The binder covers a largely hydrophobic surface on a bacterial PadR family transcriptional regulator. Aromatic and aliphatic side chains from the target's helices make up much of this patch, and neighboring loops add further nonpolar residues and exposed backbone groups.

Target sequence: MAGFERLEAQNLTKNFNEALILAILARGEMHGYQIALEMEERSGGLFRFNHGTLYPILHKLEKEKTIAGVWRPEGPKKKRKLYTLTRRGRRYLDWQASEWRRFMETFLSIIEEGES

The starting design is a helical minibinder of 87 residues: GEKLKEVSLIEFLRAFAKAAREKPNVKDLREFIEVFNPDTYDEKQKEREKLLRKFGLPLPKIKNKEDRSLAQVAIMMISLAVVKANQ

Predicted complex (target, then binder):
Amino acid sequence: MAGFERLEAQNLTKNFNEALILAILARGEMHGYQIALEMEERSGGLFRFNHGTLYPILHKLEKEKTIAGVWRPEGPKKKRKLYTLTRRGRRYLDWQASEWRRFMETFLSIIEEGES
Amino acid sequence: GEKLKEVSLIEFLRAFAKAAREKPNVKDLREFIEVFNPDTYDEKQKEREKLLRKFGLPLPKIKNKEDRSLAQVAIMMISLAVVKANQ
Repeated sequence: MAGFERLEAQNLTKNFNEALILAILARGEMHGYQIALEMEERSGGLFRFNHGTLYPILHKLEKEKTIAGVWRPEGPKKKRKLYTLTRRGRRYLDWQASEWRRFMETFLSIIEEGES
Repeated sequence: GEKLKEVSLIEFLRAFAKAAREKPNVKDLREFIEVFNPDTYDEKQKEREKLLRKFGLPLPKIKNKEDRSLAQVAIMMISLAVVKANQ
């Protein structure tokens, strides 16, 4: 499980978004627009990713080989990229989940301490 | 408008969590997430202050880009917890 970076202040938002995308793809392969729809649906409408935010993240994850894209026909003249979670992506997701659990435990401890 | 009281990020997050739990509303929570986006933080300053005034919330002291990321992620997590608790 080693080899992935720790969560640090400067990478929190980026890693949070990456973890959400990986968690979505862990449920099954899908196109980029479907990832955005699943994100919104599963967050109760909180997390809305537009095209300009989502696709740079997908390109980065694909470059890092945590997801893979396969072009599939979408009608007679169009192709769309279908994204899947790779074995490396599954390991990264598991690492992220453990890191976020530890981060959340510390964060809540600090928040609750001030309430006393 | 009236000048907002400035508090630490932690004090702000406690106030935000209380307000969110008392009156959960997805549209409002999504707006909070948007106005704390690190990439558009400075651009959204007026919108953020208007939203804070609307909900009687203080202004968080945000010193650097790292604090912006922490603030948004904390708001996202608190908001998700509130929404899930009301499903």

All structures here are computer models, and every effect on binding is predicted from them rather than measured. Substitutions are always in the binder, and each trial is made on the best design so far, called the baseline.

## Trial 1: L13I + R14M

In binder helix 1, L13 rests against target F107, while R14 touches target I111 and G114 and hydrogen-bonds to the backbone of I110 and I111. The model suggests that L13I + R14M leaves affinity lower than before, so the starting design stays. I13 still reaches target F107, but M14 touches only G114. Methionine's side chain cannot donate hydrogen bonds, which probably contributes, although the two substitutions are not separated.

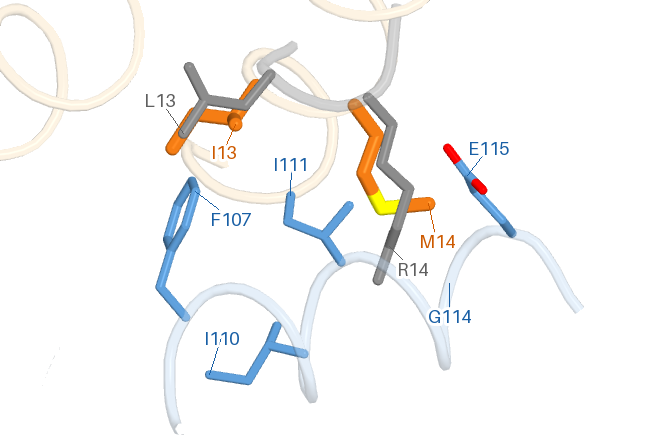
L13I + R14M near target F107, I110, I111 and G114, with old side chains in gray, new ones in orange and target residues in blue. These views use one predicted model apiece and draw its polar contacts as dashes; the description keeps to bonds found in a majority of the models.

## Trial 2: L59K + M76R

Binder L59 lies in a loop with no consistent target contact, and M76, in helix 4, meets target F16 and F47. L59K + M76R is predicted to preserve affinity, and the baseline is unchanged. K59 stays off the interface, while R76 keeps both aromatic contacts and hydrogen-bonds to target N17. That gain may be offset by the cost of partly burying a charge, or by binder R14 losing its bond to target I111.

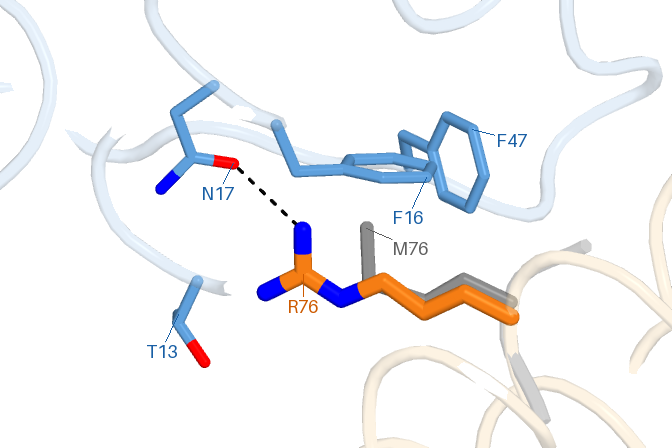
M76R beside target F16, N17 and F47.

## Trial 3: S69Y + V73T + M76F

Along binder helix 4, S69 grazes target A9, L12 and T13; V73 sits among target L12, T13, F16 and W100; and M76 meets target F16 and F47. In simulations, the S69Y + V73T + M76F variant binds far less favorably than the baseline and is dropped. No reliable bound arrangement emerges, so contacts cannot explain the result. Crowding by the new rings and a hydroxyl in a nonpolar site are both possible causes.

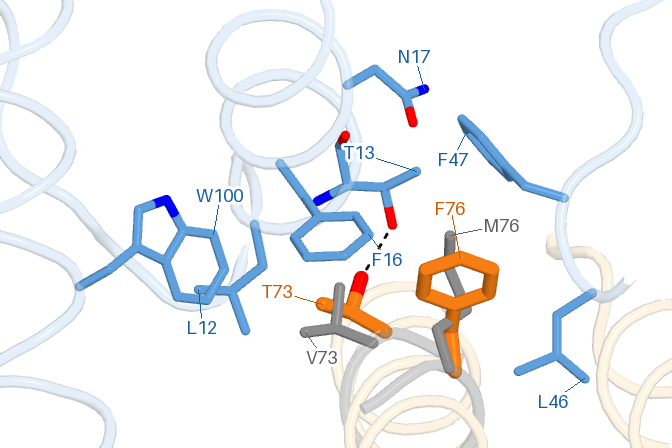
V73T + M76F among target L12, F16, F47 and W100.

## Trial 4: L80Q + V83I

Farther along helix 4, binder L80 lies against target S43, L46 and F47, and binder V83 also touches that leucine. For the L80Q + V83I variant, predicted affinity declines, and the pair is set aside. Both new residues contact only target L46. Binder K84 also loses its bond to the backbone of target R42, and helix 1 loses some contacts. Polar glutamine probably covers this greasy patch less well than leucine.

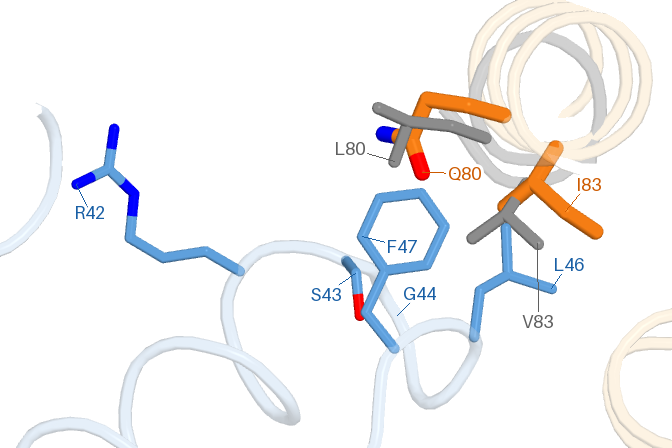
L80Q + V83I near target S43, L46 and F47.

## Trial 5: L70F

Binder L70, in helix 4, contacts target L12 and F103. Applied to the baseline, L70F is computed to be binding-neutral and is not adopted. The ring keeps the same partners. Elsewhere, binder R21 gains a salt bridge to target E115, while binder L13 and R14 lose interactions. The site appears to accept either hydrophobic side chain.

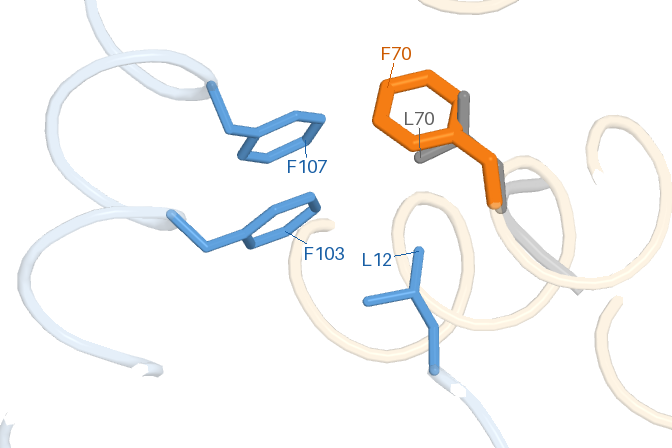
L70F beside target L12, F103 and F107.

## Trial 6: V73L + M77L

Binder V73 touches target L12, T13, F16 and W100, and one turn along, M77 touches target F16, W100 and M104. The model suggests that V73L + M77L lowers affinity, so the baseline stands. L73 trades target T13 for F103, L77 loses target W100, and binder R14 and I33 also lose contacts. Since both new residues remain hydrophobic, shape is the likely issue: leucine is longer than valine and less flexible than methionine.

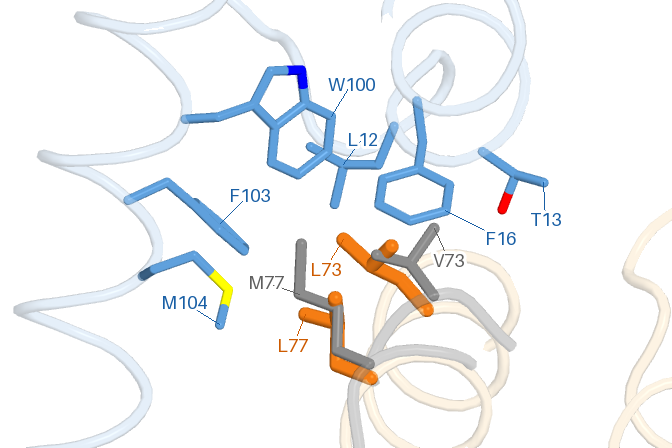
V73L + M77L among target F16, W100, F103 and M104.

## Trial 7: A17N + S69D + L70F

Binder A17, in helix 1, has no lasting target contact; S69 brushes target A9, L12 and T13; and L70 meets target L12 and F103. A17N + S69D + L70F is predicted to enhance affinity and becomes the baseline.

Binder N17 now touches target I111, and F70 adds target I110. D69 lies against target L12 and hydrogen-bonds to T13 and the backbone of N11. Aspartate suits the start of a helix, where backbone NH groups are free to donate hydrogen bonds. With L70F neutral alone, D69 is a plausible contributor, but its effect is not isolated.

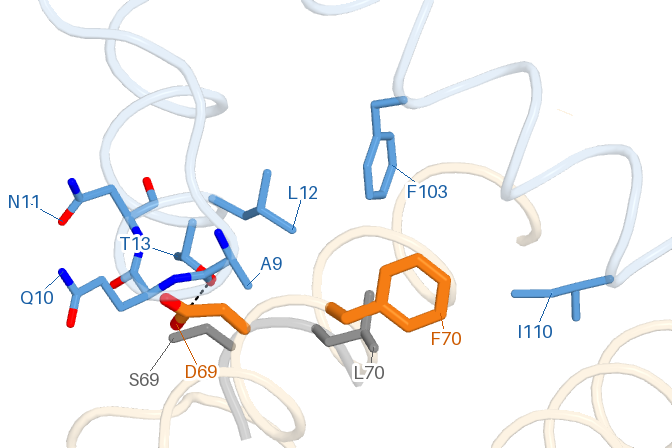
S69D + L70F near target N11, L12, T13, F103 and I110.

## Trial 8: D69P + K84Q

Binder D69 bonds to target N11 and T13, while K84, toward the other end of helix 4, bonds to the backbone of target R42. In simulations, the D69P + K84Q variant binds much less favorably than the baseline and is discarded. The model cannot place the binder with confidence, leaving no contacts to interpret. Proline removes the carboxylate and may distort helix 4, though K84Q could share the blame.

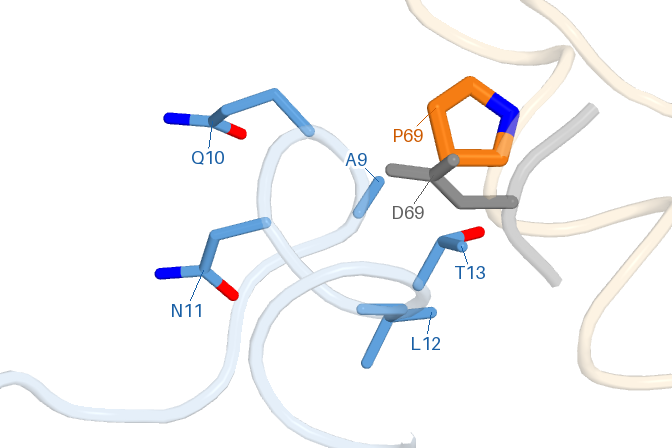
D69P beside target N11, L12 and T13.

## Trial 9: R14V + A74I + K84L

In this baseline, binder R14 bonds to the backbone of target I110, forms a salt bridge with E113 and touches G114. In helix 4, A74 contacts target F107 and K84 bonds to target R42. For the R14V + A74I + K84L variant, computed affinity declines, and none is kept. V14 retains only target G114, L84 just skims target R42 and S43, and I74 reaches target F103 as well as F107. Losing polar anchors at both edges probably matters, and the bulk of I74 may too.

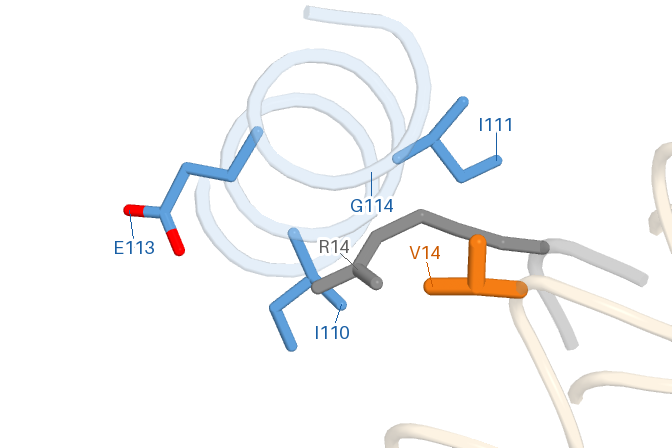
R14V near target I110, E113 and G114.

## Trial 10: R14Q

Binder R14, with its bond to target I110 and salt bridge to E113, now changes alone. Applied to the baseline, R14Q is predicted to disfavor binding, so arginine stays. Q14 touches target I111 but makes neither polar interaction. Polarity alone seems insufficient here, and arginine's reach and charge are the likely requirements, consistent with the methionine and valine trials.

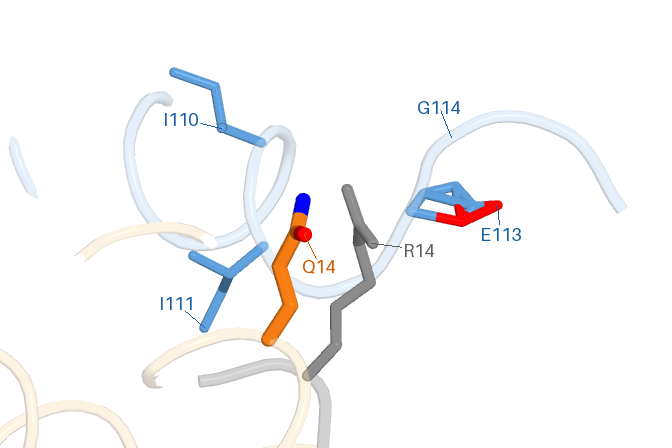
R14Q near target I110, I111 and E113.

## Trial 11: A81L

Binder A81, in helix 4, makes no regular contact with the target. The model suggests that A81L leaves affinity higher than before, and it joins the baseline. L81 reaches target L108, probably burying nonpolar surface that alanine is too short to cover. Gains elsewhere include binder L13 touching target I111 and binder R21 pairing with target E115.

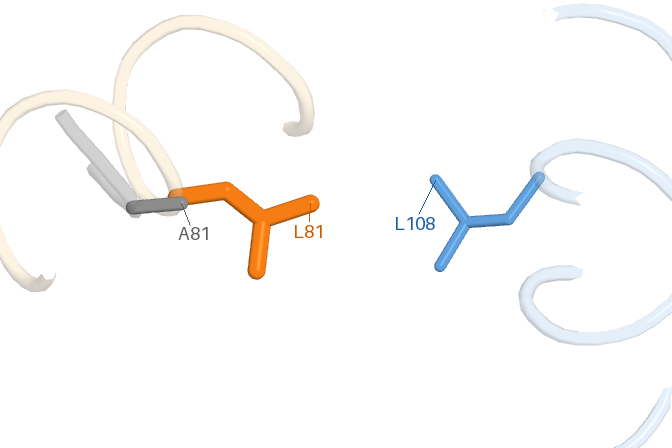
A81L beside target L108.

## Trial 12: Q72H

Binder Q72, in helix 4, hydrogen-bonds to target T13. Compared with the baseline, Q72H is predicted to preserve affinity, and the baseline stays as it is. Histidine keeps the bond, which may explain the even result. Binder I78 gains contact with target I111, while helix 1 loses some interactions, including the salt bridge to target E113.

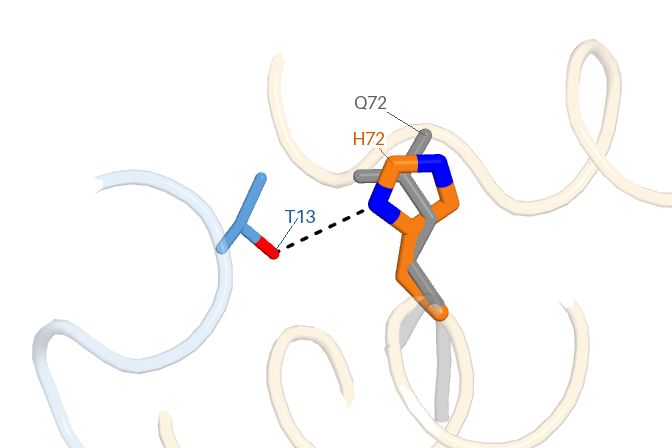
Q72H beside target T13.

## Trial 13: A74G

The methyl group of binder A74 rests against target F107. In simulations, the A74G variant binds about as favorably as the baseline and does not replace it. G74 only grazes that ring, while binder D69 gains a bond to the backbone of target L12. The methyl contact appears dispensable, or its loss is compensated.

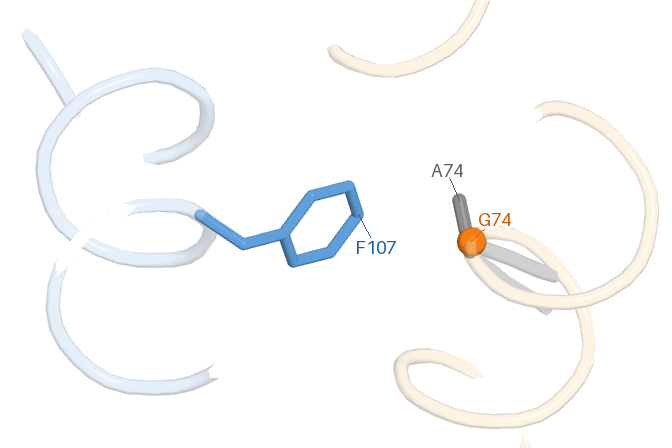
A74G beside target F107.

## Trial 14: Q72H + A74G

This trial changes both binder Q72, bonded to target T13, and A74, next to target F107. For the Q72H + A74G variant, predicted affinity improves, and both substitutions are carried forward.

H72 keeps the hydrogen bond and G74 has little contact, as in the separate trials. Binder M77 now reaches target F107, and D69 rearranges its bonds to engage the backbone of target L12 and T13. Neither substitution helps alone, so the benefit belongs to the pair, perhaps through a small shift in how helix 4 sits.

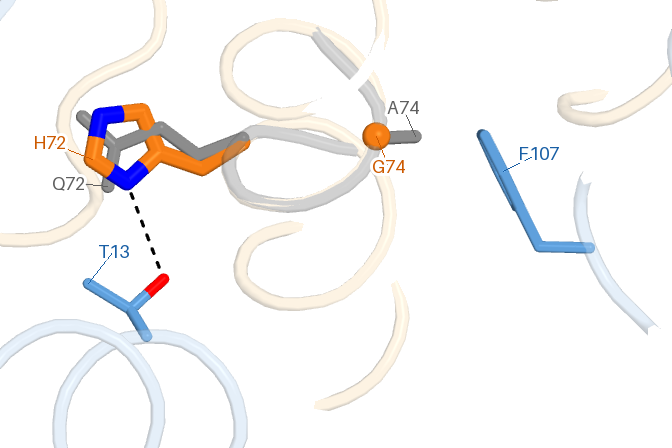
Q72H + A74G near target T13 and F107.

## Trial 15: R30Q + H72L + M76L

Binder R30, in helix 2, touches target L46 and the similarly charged R48. H72 bonds to target T13, and M76 meets target F16 and F47. Applied to the baseline, R30Q + H72L + M76L is expected to disfavor binding strongly and is rejected. Q30 bonds to the backbone of target G45 and L76 keeps both aromatic partners, but L72 cannot bond to target T13. Binder K65 and D69 also lose bonds to the target backbone. A disturbed polar network is a plausible cause, though altered packing at position 76 may contribute.

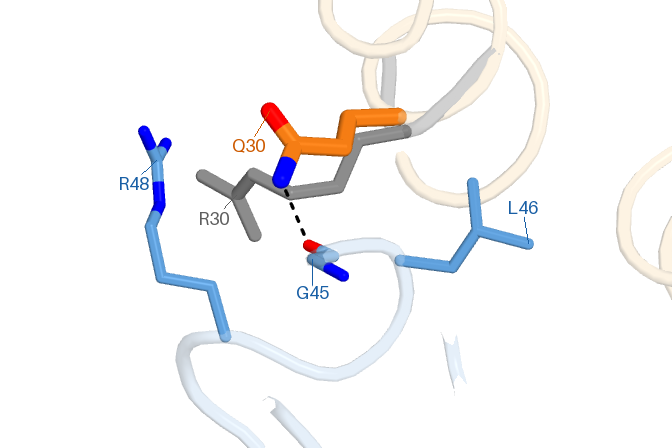
R30Q near target G45, L46 and R48.

## Trial 16: R30E + F70W

Binder R30 sits by target L46 and R48, and F70 now lies against target F103 and F107. The model suggests that R30E + F70W leaves affinity far lower than before, so the baseline holds. E30 forms a salt bridge with target R48 but leaves L46, and W70 adds target L12. These local contacts do not explain so large a drop. The bigger ring may displace helix 4, since binder K65 and D69 lose bonds to the backbone of target Q10 and T13, but neither substitution is tested alone.

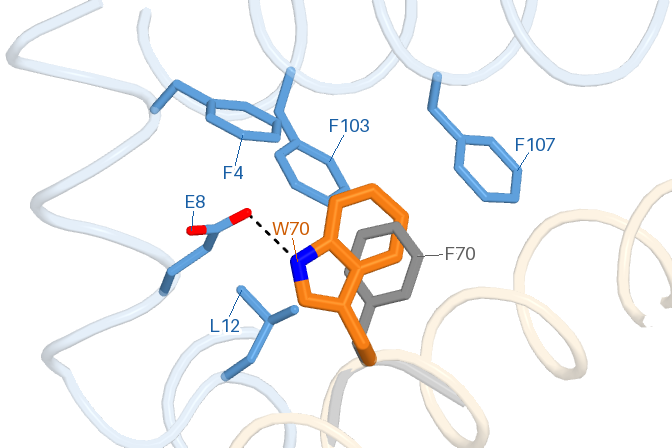
F70W among target F4, L12, F103 and F107.

## Trial 17: N17A + R30Q

Binder N17 touches target I111, and R30 adjoins target L46 and R48. Compared with the baseline, N17A + R30Q is predicted to preserve affinity and is not adopted. A17 scarcely reaches target I111, which binder I78 also loses, while Q30 touches target L46 and bonds to the backbone of G45. The effects may be small or may cancel. This hints that the drop in trial 15 owes more to H72L or M76L than to R30Q.

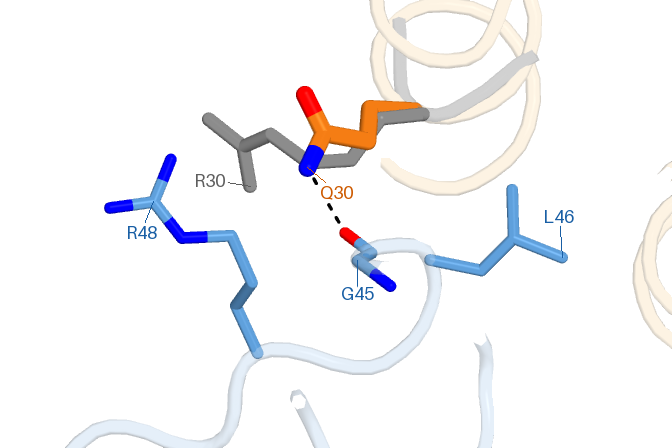
R30Q beside target G45, L46 and R48.

## The final design and what the target wants

The best design is that of trial 14, carrying A17N + S69D + L70F + Q72H + A74G + A81L. It is predicted to bind far better than the start, with a confidently modelled interface.

Final sequence: GEKLKEVSLIEFLRAFNKAAREKPNVKDLREFIEVFNPDTYDEKQKEREKLLRKFGLPLPKIKNKEDRDFAHVGIMMISLLVVKANQ

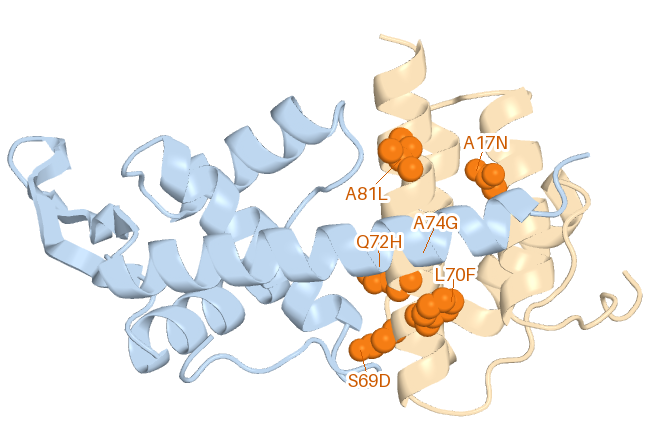
The final complex, with the target in pale blue, the binder in pale orange and side chains that differ from the start as orange spheres.

The predictions favor a closely fitted hydrophobic face on binder helix 4. F70, V73, M76 and M77 cover the target's aromatic cluster of F16, F47, W100, F103 and F107, while L80 meets target L46 and F47 and L81 reaches target L108. Position 74 fares best when small, with glycine helping in combination with H72.

Around that face, the models favor polar anchors, often directed at target backbone: aspartate at binder position 69 and a hydrogen-bonding residue at 72 near target T13, arginine at 14 for target I110 and E113, and probably lysine at 84 for target R42. Binder positions 17 and 30 appear to allow some variation.

The predictions argue against replacing binder R14. With less certainty, because these changes come in combinations, they also discourage proline or tyrosine at 69, tryptophan at 70, polar residues at 73 or 80, and leucines at 73 and 77. An added salt bridge or hydrogen bond does not by itself ensure better predicted binding, so each should be weighed against the contacts lost elsewhere.